Designing an antibody against Aurantimonas methionine aminopeptidase

The target is methionine aminopeptidase from Aurantimonas, possibly a single domain of it: MTDDEAAAEERNETLIAERGERAIYRFESKKPDGIWLTMYRGQDRIRMPDGRDIEAPAHPTFASEDQAREWLDARED

The starting antibody Fv, with VH and VL each numbered sequentially: VH: QVQLVQSGAEVKKPGASVKVSCKASGYTFTDYVIHWVRQAPGQGLEWMGYILPEYGYTKYNEKFKGKATMTSDTSASTAYMELSSLRSDDTAVYYCARSTVRNFAFDYWGQGTTVTVSS VL: DIVMTQSPSTLSASVGDRVTITCKASQSIYLNLAWYQQKPGKAPKLLISDAFKLQSGVPSRFSGSGSGTEFTLTISSLQPDDFATYFCQQYFRRPVTFGQGTKLEIK

Co-folded model of the target and the binder:
Amino acid sequence: MTDDEAAAEERNETLIAERGERAIYRFESKKPDGIWLTMYRGQDRIRMPDGRDIEAPAHPTFASEDQAREWLDARED
Amino acid sequence: QVQLVQSGAEVKKPGASVKVSCKASGYTFTDYVIHWVRQAPGQGLEWMGYILPEYGYTKYNEKFKGKATMTSDTSASTAYMELSSLRSDDTAVYYCARSTVRNFAFDYWGQGTTVTVSS
Amino acid sequence: DIVMTQSPSTLSASVGDRVTITCKASQSIYLNLAWYQQKPGKAPKLLISDAFKLQSGVPSRFSGSGSGTEFTLTISSLQPDDFATYFCQQYFRRPVTFGQGTKLEIK
Repeated sequence: MTDDEAAAEERNETLIAERGERAIYRFESKKPDGIWLTMYRGQDRIRMPDGRDIEAPAHPTFASEDQAREWLDARED
Repeated sequence: QVQLVQSGAEVKKPGASVKVSCKASGYTFTDYVIHWVRQAPGQGLEWMGYILPEYGYTKYNEKFKGKATMTSDTSASTAYMELSSLRSDDTAVYYCARSTVRNFAFDYWGQGTTVTVSS
Repeated sequence: DIVMTQSPSTLSASVGDRVTITCKASQSIYLNLAWYQQKPGKAPKLLISDAFKLQSGVPSRFSGSGSGTEFTLTISSLQPDDFATYFCQQYFRRPVTFGQGTKLEIK
């Protein structure tokens, strides 16, 4: 599966909340049976030595908004 | 067709170094993450770290800091991992593997490079 | 580090059987789990990501379920090609960690 094929099976990505360099998004993902599920994704950023901010790899995926918000709030560690 | 082709098997003495290569084809090399994973004989899989080829940014499993050095050559679509100060317990199959930036599920793997360290 | 524990370690089954392999995480990884198949002398092959998303080209008899700390891989009708070792993998936190593997032997 290519990234383009994986992206085609997702839709309606919407920013839900941000805290510092973290954000959480809601989106829909298509199951093999054709049913769309609501899922959530976290996004973090990395500060490069040259000063650029880039998107951190490994965007965690959650089954509920509460789980995503728990991740967002846990950042203080 | 996405493919990761690794360099051939290596036999080394303790104290030596080895550099394993991983040549990518069939996709845009700088759009994906390259990981290194080892599998010692009769043991499970251990994640060693990743490189973002676009930026040269690396992140290592703490267990392998000082042992492994990951680099890439974007003009050659090739990732490298060098292991230093080899010991007999470094004997393993070493894989490169690809993931998207979204998640670290490894959708394509190299064929593996066996590194044998013996006196 | 998040410890991934698989059960059973070895599973024997006949062609046509429904088999289930379980993976347990030492702490919640939400949906951030992958399943792999590995045959002797070969690299692992990705079957499932995000606990339930079937990888392109993987037969539909494979399915995944679970969230949080307990996950299952199910093969609905075992085929001869399914003889292999199966690994789960979490990618919620670094370092990425794998289960110890489940060897599926076909009677």

Every structure and binding outcome here is computed rather than measured.

1. VH Y55 lies against target M48, R52 and I54, while VL Y30 contacts target F62 and Q67 and hydrogen-bonds to E70. Is VH Y55Q/VL Y30L enhancing, neutral or detrimental for affinity? Result: Detrimental, by prediction. The variant has no reliable pose to inspect, but losing aromatic surface or the tyrosine's hydrogen bond may be the cost. The starting design remains the running best.

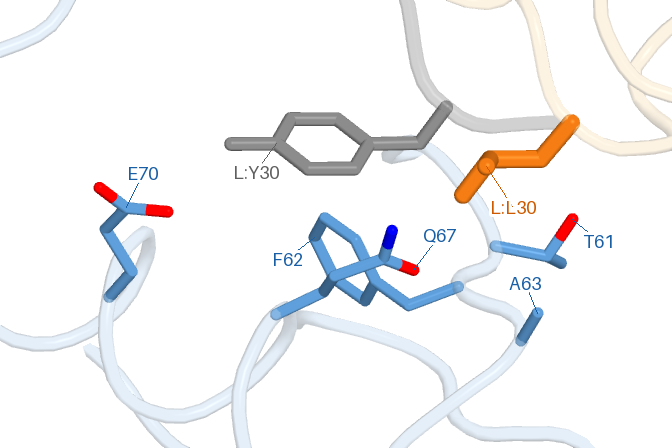
VL Y30L near target F62, Q67 and E70, with the old side chain gray, the new one orange and target residues blue. The close-ups each come from a single predicted structure, whose polar contacts are dashed; a bond that most other predictions lack is treated as absent in the text.

2. VH R102 and VL K53 both form salt bridges with target E10. The arginine also sits near target R41 and bonds backbone to backbone with H59; the lysine hydrogen-bonds to target S29. How does VH R102K/VL K53I look for binding? Result: Unremarkable, with predicted binding about the same. VH K102 keeps the arginine's interactions, while VL I53 only grazes target S29. One salt bridge may suffice here. Neither change is kept.

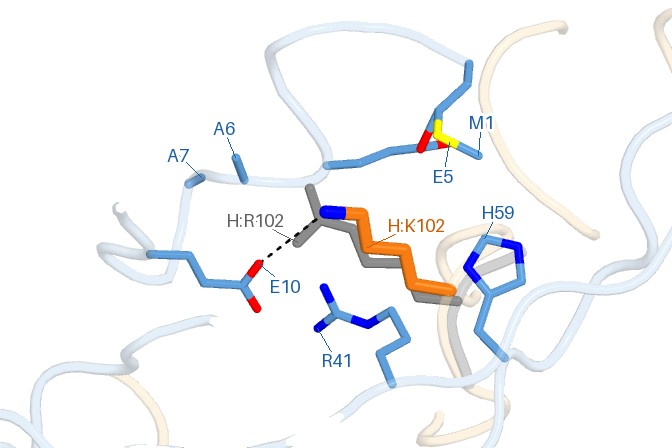
VH R102K with target E10, R41 and H59.

3. VH F104 rests on target P57 and A58, and VL S56 on target M1. Does VH F104I/VL S56D give tighter, looser or the same binding? Result: About the same in the model. Isoleucine covers the same residues, suggesting that a ring is optional. The aspartate has no lasting contact, and other contacts are both gained and lost. The running best stands.

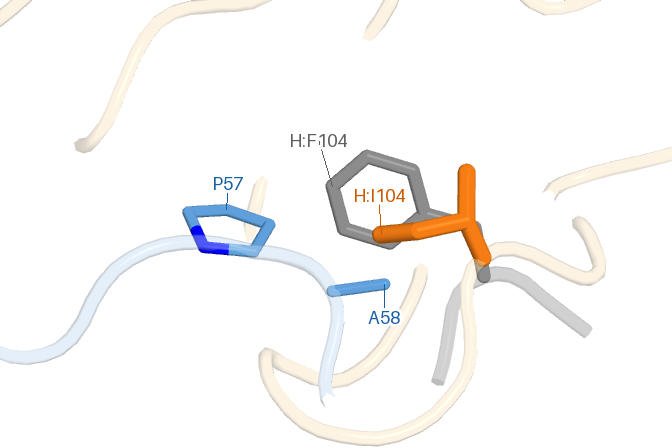
VH F104I beside target P57 and A58.

4. VH R102 engages target E10 and H59, VH N103 brushes target A58, and VL F52 covers target L37 and M39. How does VH R102Q/VH N103W/VL F52I compare with the running best? Result: It is predicted to underperform by a wide margin and is dropped. No dependable pose emerges. Lost charge, tryptophan's bulk or reduced hydrophobic cover could each contribute.

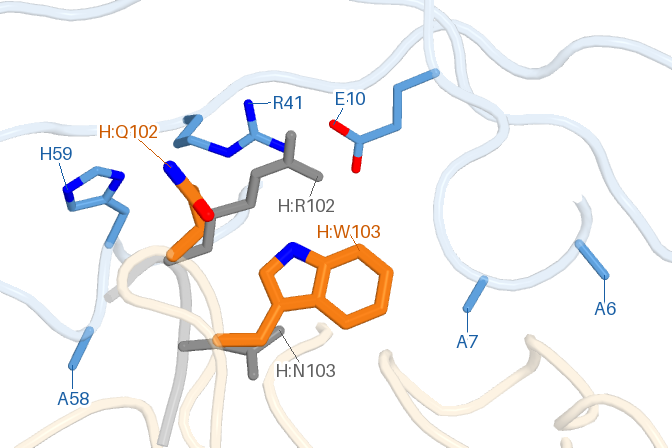
VH R102Q/N103W with target E10, R41, A58 and H59.

5. VH D107 just reaches target M1, and VL K53 pairs with target E10 and S29. Is VH D107Q/VL K53R enhancing, neutral or detrimental? Result: Enhancing for predicted affinity, and this becomes the running best. Arginine keeps both partners despite approaching the positive target R41, while glutamine makes no persistent contact. VL D50 gains a hydrogen bond to target T61, as VL N32 loses packing there. Arginine's reach or the removal of a negative charge near the target's acidic N-terminal stretch might help.

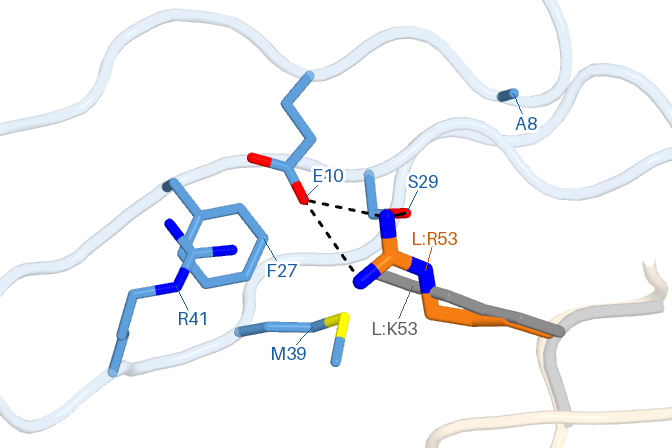
VL K53R among target E10, S29, M39 and R41.

6. VL F52 now touches target K31, L37 and M39, while VL S56 has no regular partner. How does VL F52M/S56T look for binding? Result: Unremarkable; computed binding hardly moves, and the pair is set aside. Methionine retains target L37 and M39, and threonine skims target A6. The hydrophobic patch seems to accept a flexible chain as well as a ring.

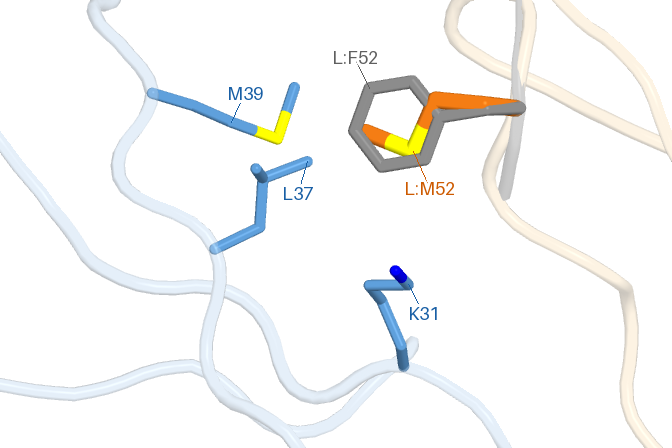
VL F52M against target K31, L37 and M39.

7. VH Y57 sits on target I46 and M48, and VH R102 contacts target E10, R41 and H59. Is binding tighter, looser or the same with VH Y57F/R102K? Result: Much the same, as modelled, so neither is adopted. Phenylalanine keeps both nonpolar contacts, so the hydroxyl looks dispensable. Lysine loses the salt bridge to target E10 but holds the backbone bond to H59.

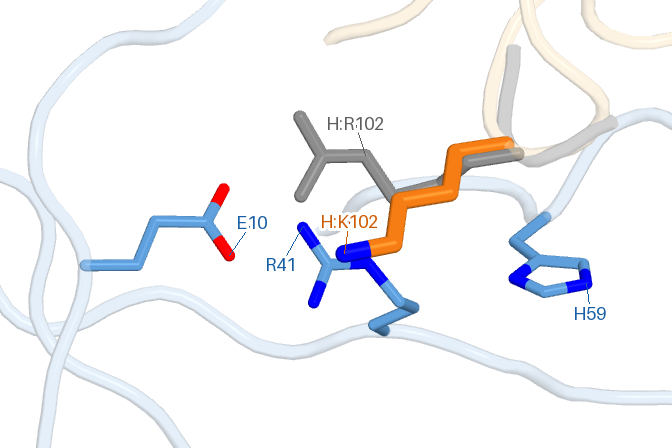
VH R102K near target E10, R41 and H59.

8. VL N32 touches target P60 and hydrogen-bonds to T61, including its backbone. VL F92 lies on target P60 and W71, and VL R94 grazes target P57 and A58. How does VL N32W/F92L/R94Y fare against the running best? Result: It is expected to do far worse and is discarded. The model cannot place it with confidence. Tryptophan may crowd a snug polar site, though the other changes could share the blame.

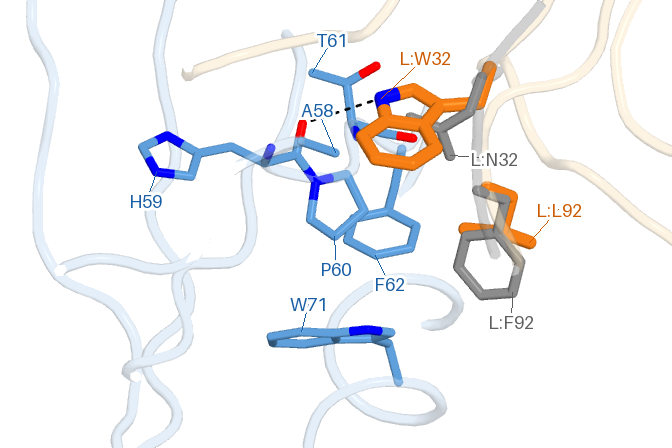
VL N32W/F92L with target P60, T61 and W71.

9. VH L52 leans on target P57, and VL N32 holds target P60 and T61. Would VH L52V/VL N32E be enhancing, neutral or detrimental? Result: Strongly detrimental to predicted affinity, leaving the running best in place. Without a trustworthy pose, the reasons are guesses: glutamate's side chain cannot donate a hydrogen bond as asparagine's does, and valine may fall short of the proline.

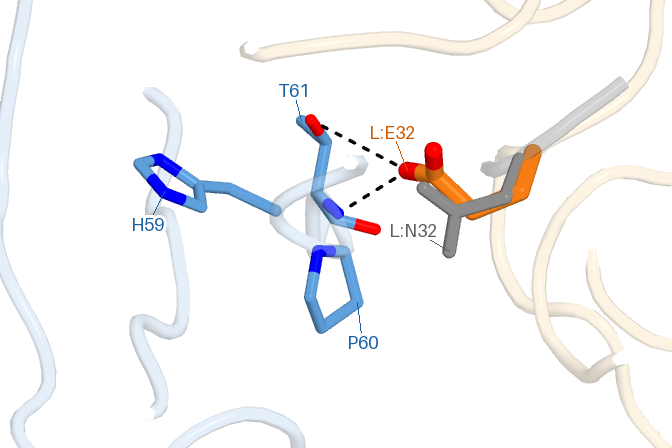
VL N32E beside target H59, P60 and T61.

10. VL Y30 meets target F62, Q67 and E70, VL N32 bonds to target T61, and VL R53 pairs with target E10 and S29. How does VL Y30W/N32Y/R53E look for binding? Result: Poor; predicted binding deteriorates sharply, and the variant is dropped. Its placement is uncertain. Larger rings may not fit, and glutamate could repel target E10. Like variants 8 and 9, it replaces VL N32, which implicates that position without isolating it.

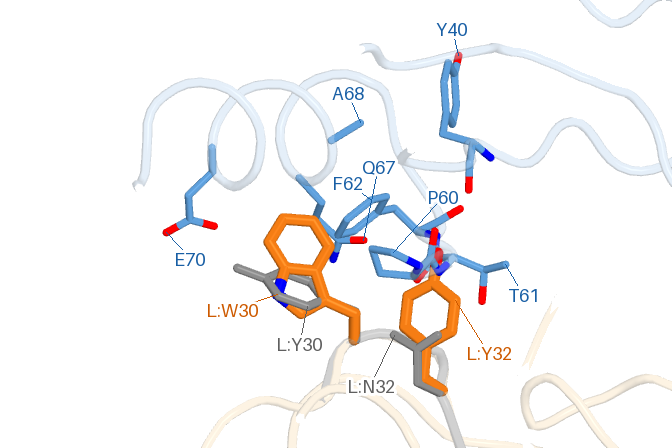
VL Y30W/N32Y laid onto the earlier design's pose, with target P60, T61, F62, Q67 and E70.

11. VH N103 lightly touches target A58 and H59, while VL Y30 offers its ring to target F62 and Q67 and a hydrogen bond to E70. What is the verdict on VH N103L/VL Y30F: tighter, looser or the same? Result: About the same by computation, so neither carries forward. Leucine finds no stable partner, and phenylalanine keeps the packing without the bond. Added contacts elsewhere, with target D3 and T61, may offset that loss.

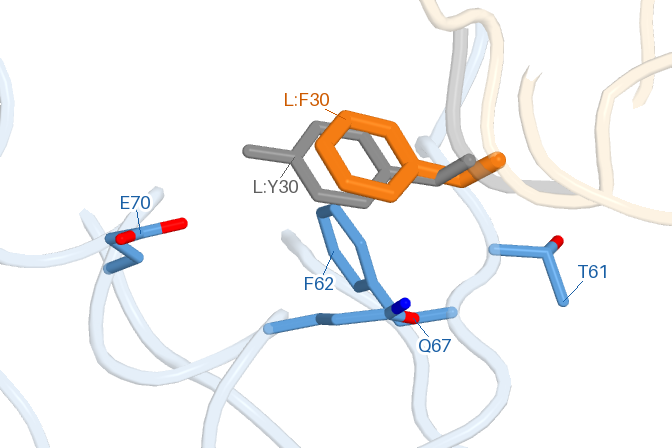
VL Y30F with target F62, Q67 and E70.

12. VH R102 bridges to target E10 and lies against R41 and H59, while VL R94 skims target P57 and A58. Is VH R102K/VL R94N enhancing, neutral or detrimental? Result: Enhancing, the prediction says, and both join the running best. Lysine keeps the backbone bond to target H59 but loses the salt bridge, and asparagine has no consistent contact. These contacts do not explain the gain. Since variants 2 and 7 also carry VH R102K and are neutral, VL R94N is a plausible but unproven contributor.

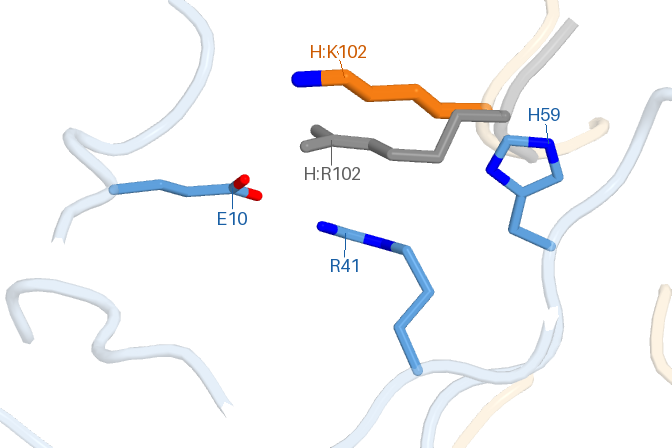
VH R102K alongside target E10, R41 and H59.

13. VH Y32 now rests on target T2, and VL F92 spans target P60 and W71. How does VH Y32N/VL F92I look for binding? Result: Unremarkable, with modelled binding essentially unchanged. Asparagine makes no lasting contact and isoleucine retains only target P60, suggesting that the lost contacts are minor. The running best keeps both rings.

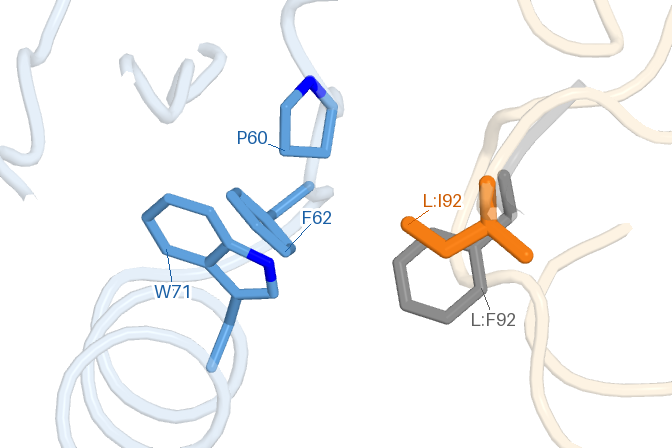
VL F92I near target P60, F62 and W71.

14. VH V101 shares a backbone hydrogen bond with target A58, VH F106 has no settled target contact, and VL L31 lies along target T61, F62 and A63. Does VH V101G/VH F106L/VL L31I make binding tighter, looser or the same? Result: Much tighter, as predicted, and all three carry forward. Glycine only brushes target P57 and H59, leucine still lacks a partner, and isoleucine covers the same stretch as before. Elsewhere, VH R98 gains a salt bridge to target D3, VH V33 meets target P57, and VH K102 settles against target R41. The VH CDR3 loop may be reseating, but no single change can claim the credit.

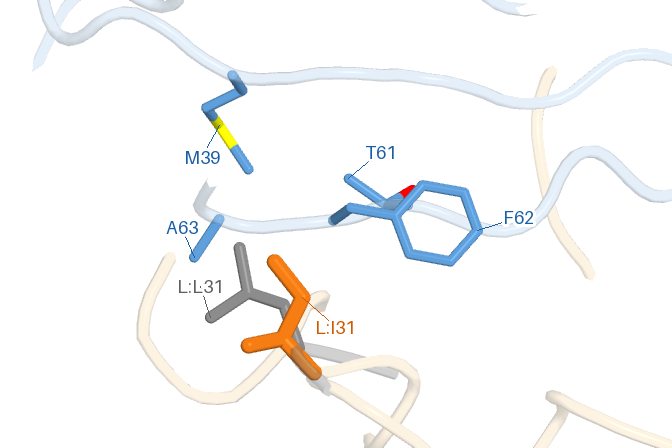
VL L31I against target T61, F62 and A63.

15. VH Y55 covers target M48 and I54, and VL S56 now touches target A6 and bonds to its backbone. How does VH Y55V/VL S56T compare with the running best? Result: It is predicted to roughly match it and is not kept. Valine holds only target M48, while threonine preserves packing and a hydrogen bond at target A6. A smaller nonpolar group appears sufficient at VH position 55.

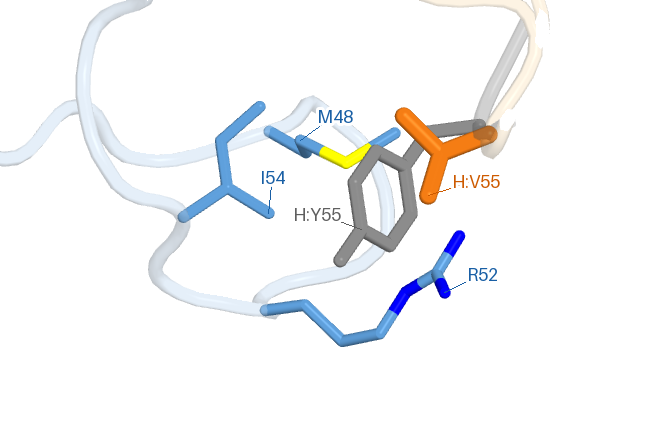
VH Y55V with target M48, R52 and I54.

16. VH Y108 lies against target D3, and VL Q55 just reaches target A7. Is VH Y108R/VL Q55E enhancing, neutral or detrimental? Result: Neutral for expected affinity, so the running best stays. Arginine adds a salt bridge to target D3, glutamate has no regular contact, and VH V33 loses target P57. The gain and loss may cancel.

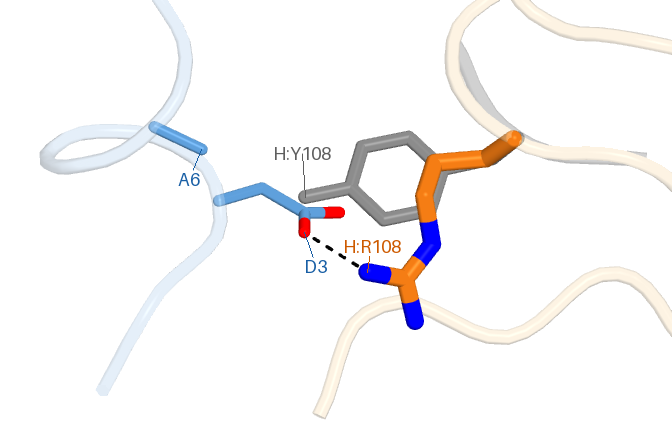
VH Y108R beside target D3 and A6.

The overall best is variant 14, carrying VH V101G/R102K/F106L/D107Q and VL L31I/K53R/R94N. It is predicted to bind far better than the start, with a confidently modelled interface.

Its sequence: VH: QVQLVQSGAEVKKPGASVKVSCKASGYTFTDYVIHWVRQAPGQGLEWMGYILPEYGYTKYNEKFKGKATMTSDTSASTAYMELSSLRSDDTAVYYCARSTGKNFALQYWGQGTTVTVSS VL: DIVMTQSPSTLSASVGDRVTITCKASQSIYINLAWYQQKPGKAPKLLISDAFRLQSGVPSRFSGSGSGTEFTLTISSLQPDDFATYFCQQYFRNPVTFGQGTKLEIK

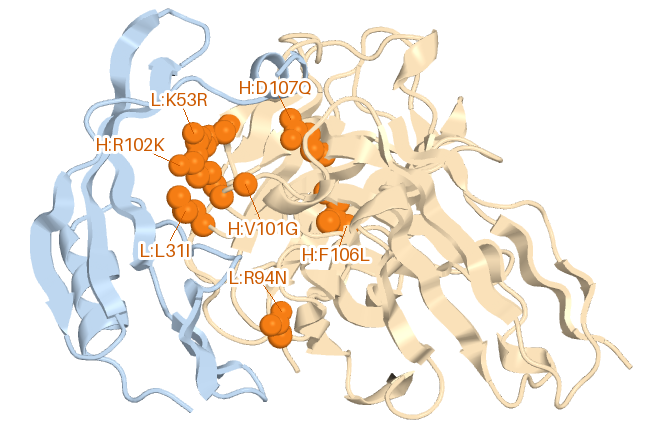
The final complex, with the target pale blue, the binder pale orange and side chains that differ from the start as orange spheres.

The predictions favor a binder that grips the target loop from P57 to A63. VH V33, Y50 and F104 and VL I31 and F92 supply nonpolar surface, while VL N32, VL D50 and the backbone of VH K102 supply hydrogen bonds. Around that core, they favor an aromatic ring at VL Y30, hydrophobic side chains at VH Y55 and Y57 around target M48, and another at VL F52 over target L37 and M39. Positive charges at VH R98 and VL R53 suit target D3 and E10, though extra salt bridges bring no assured gain.

The predictions argue most against bulky or acidic replacements for VL N32. They also discourage removing the rings at VH Y55 and VL Y30 together, or combining an uncharged VH 102 with a bulky VH 103 and a smaller VL 52. Each warning rests on changes made in groups.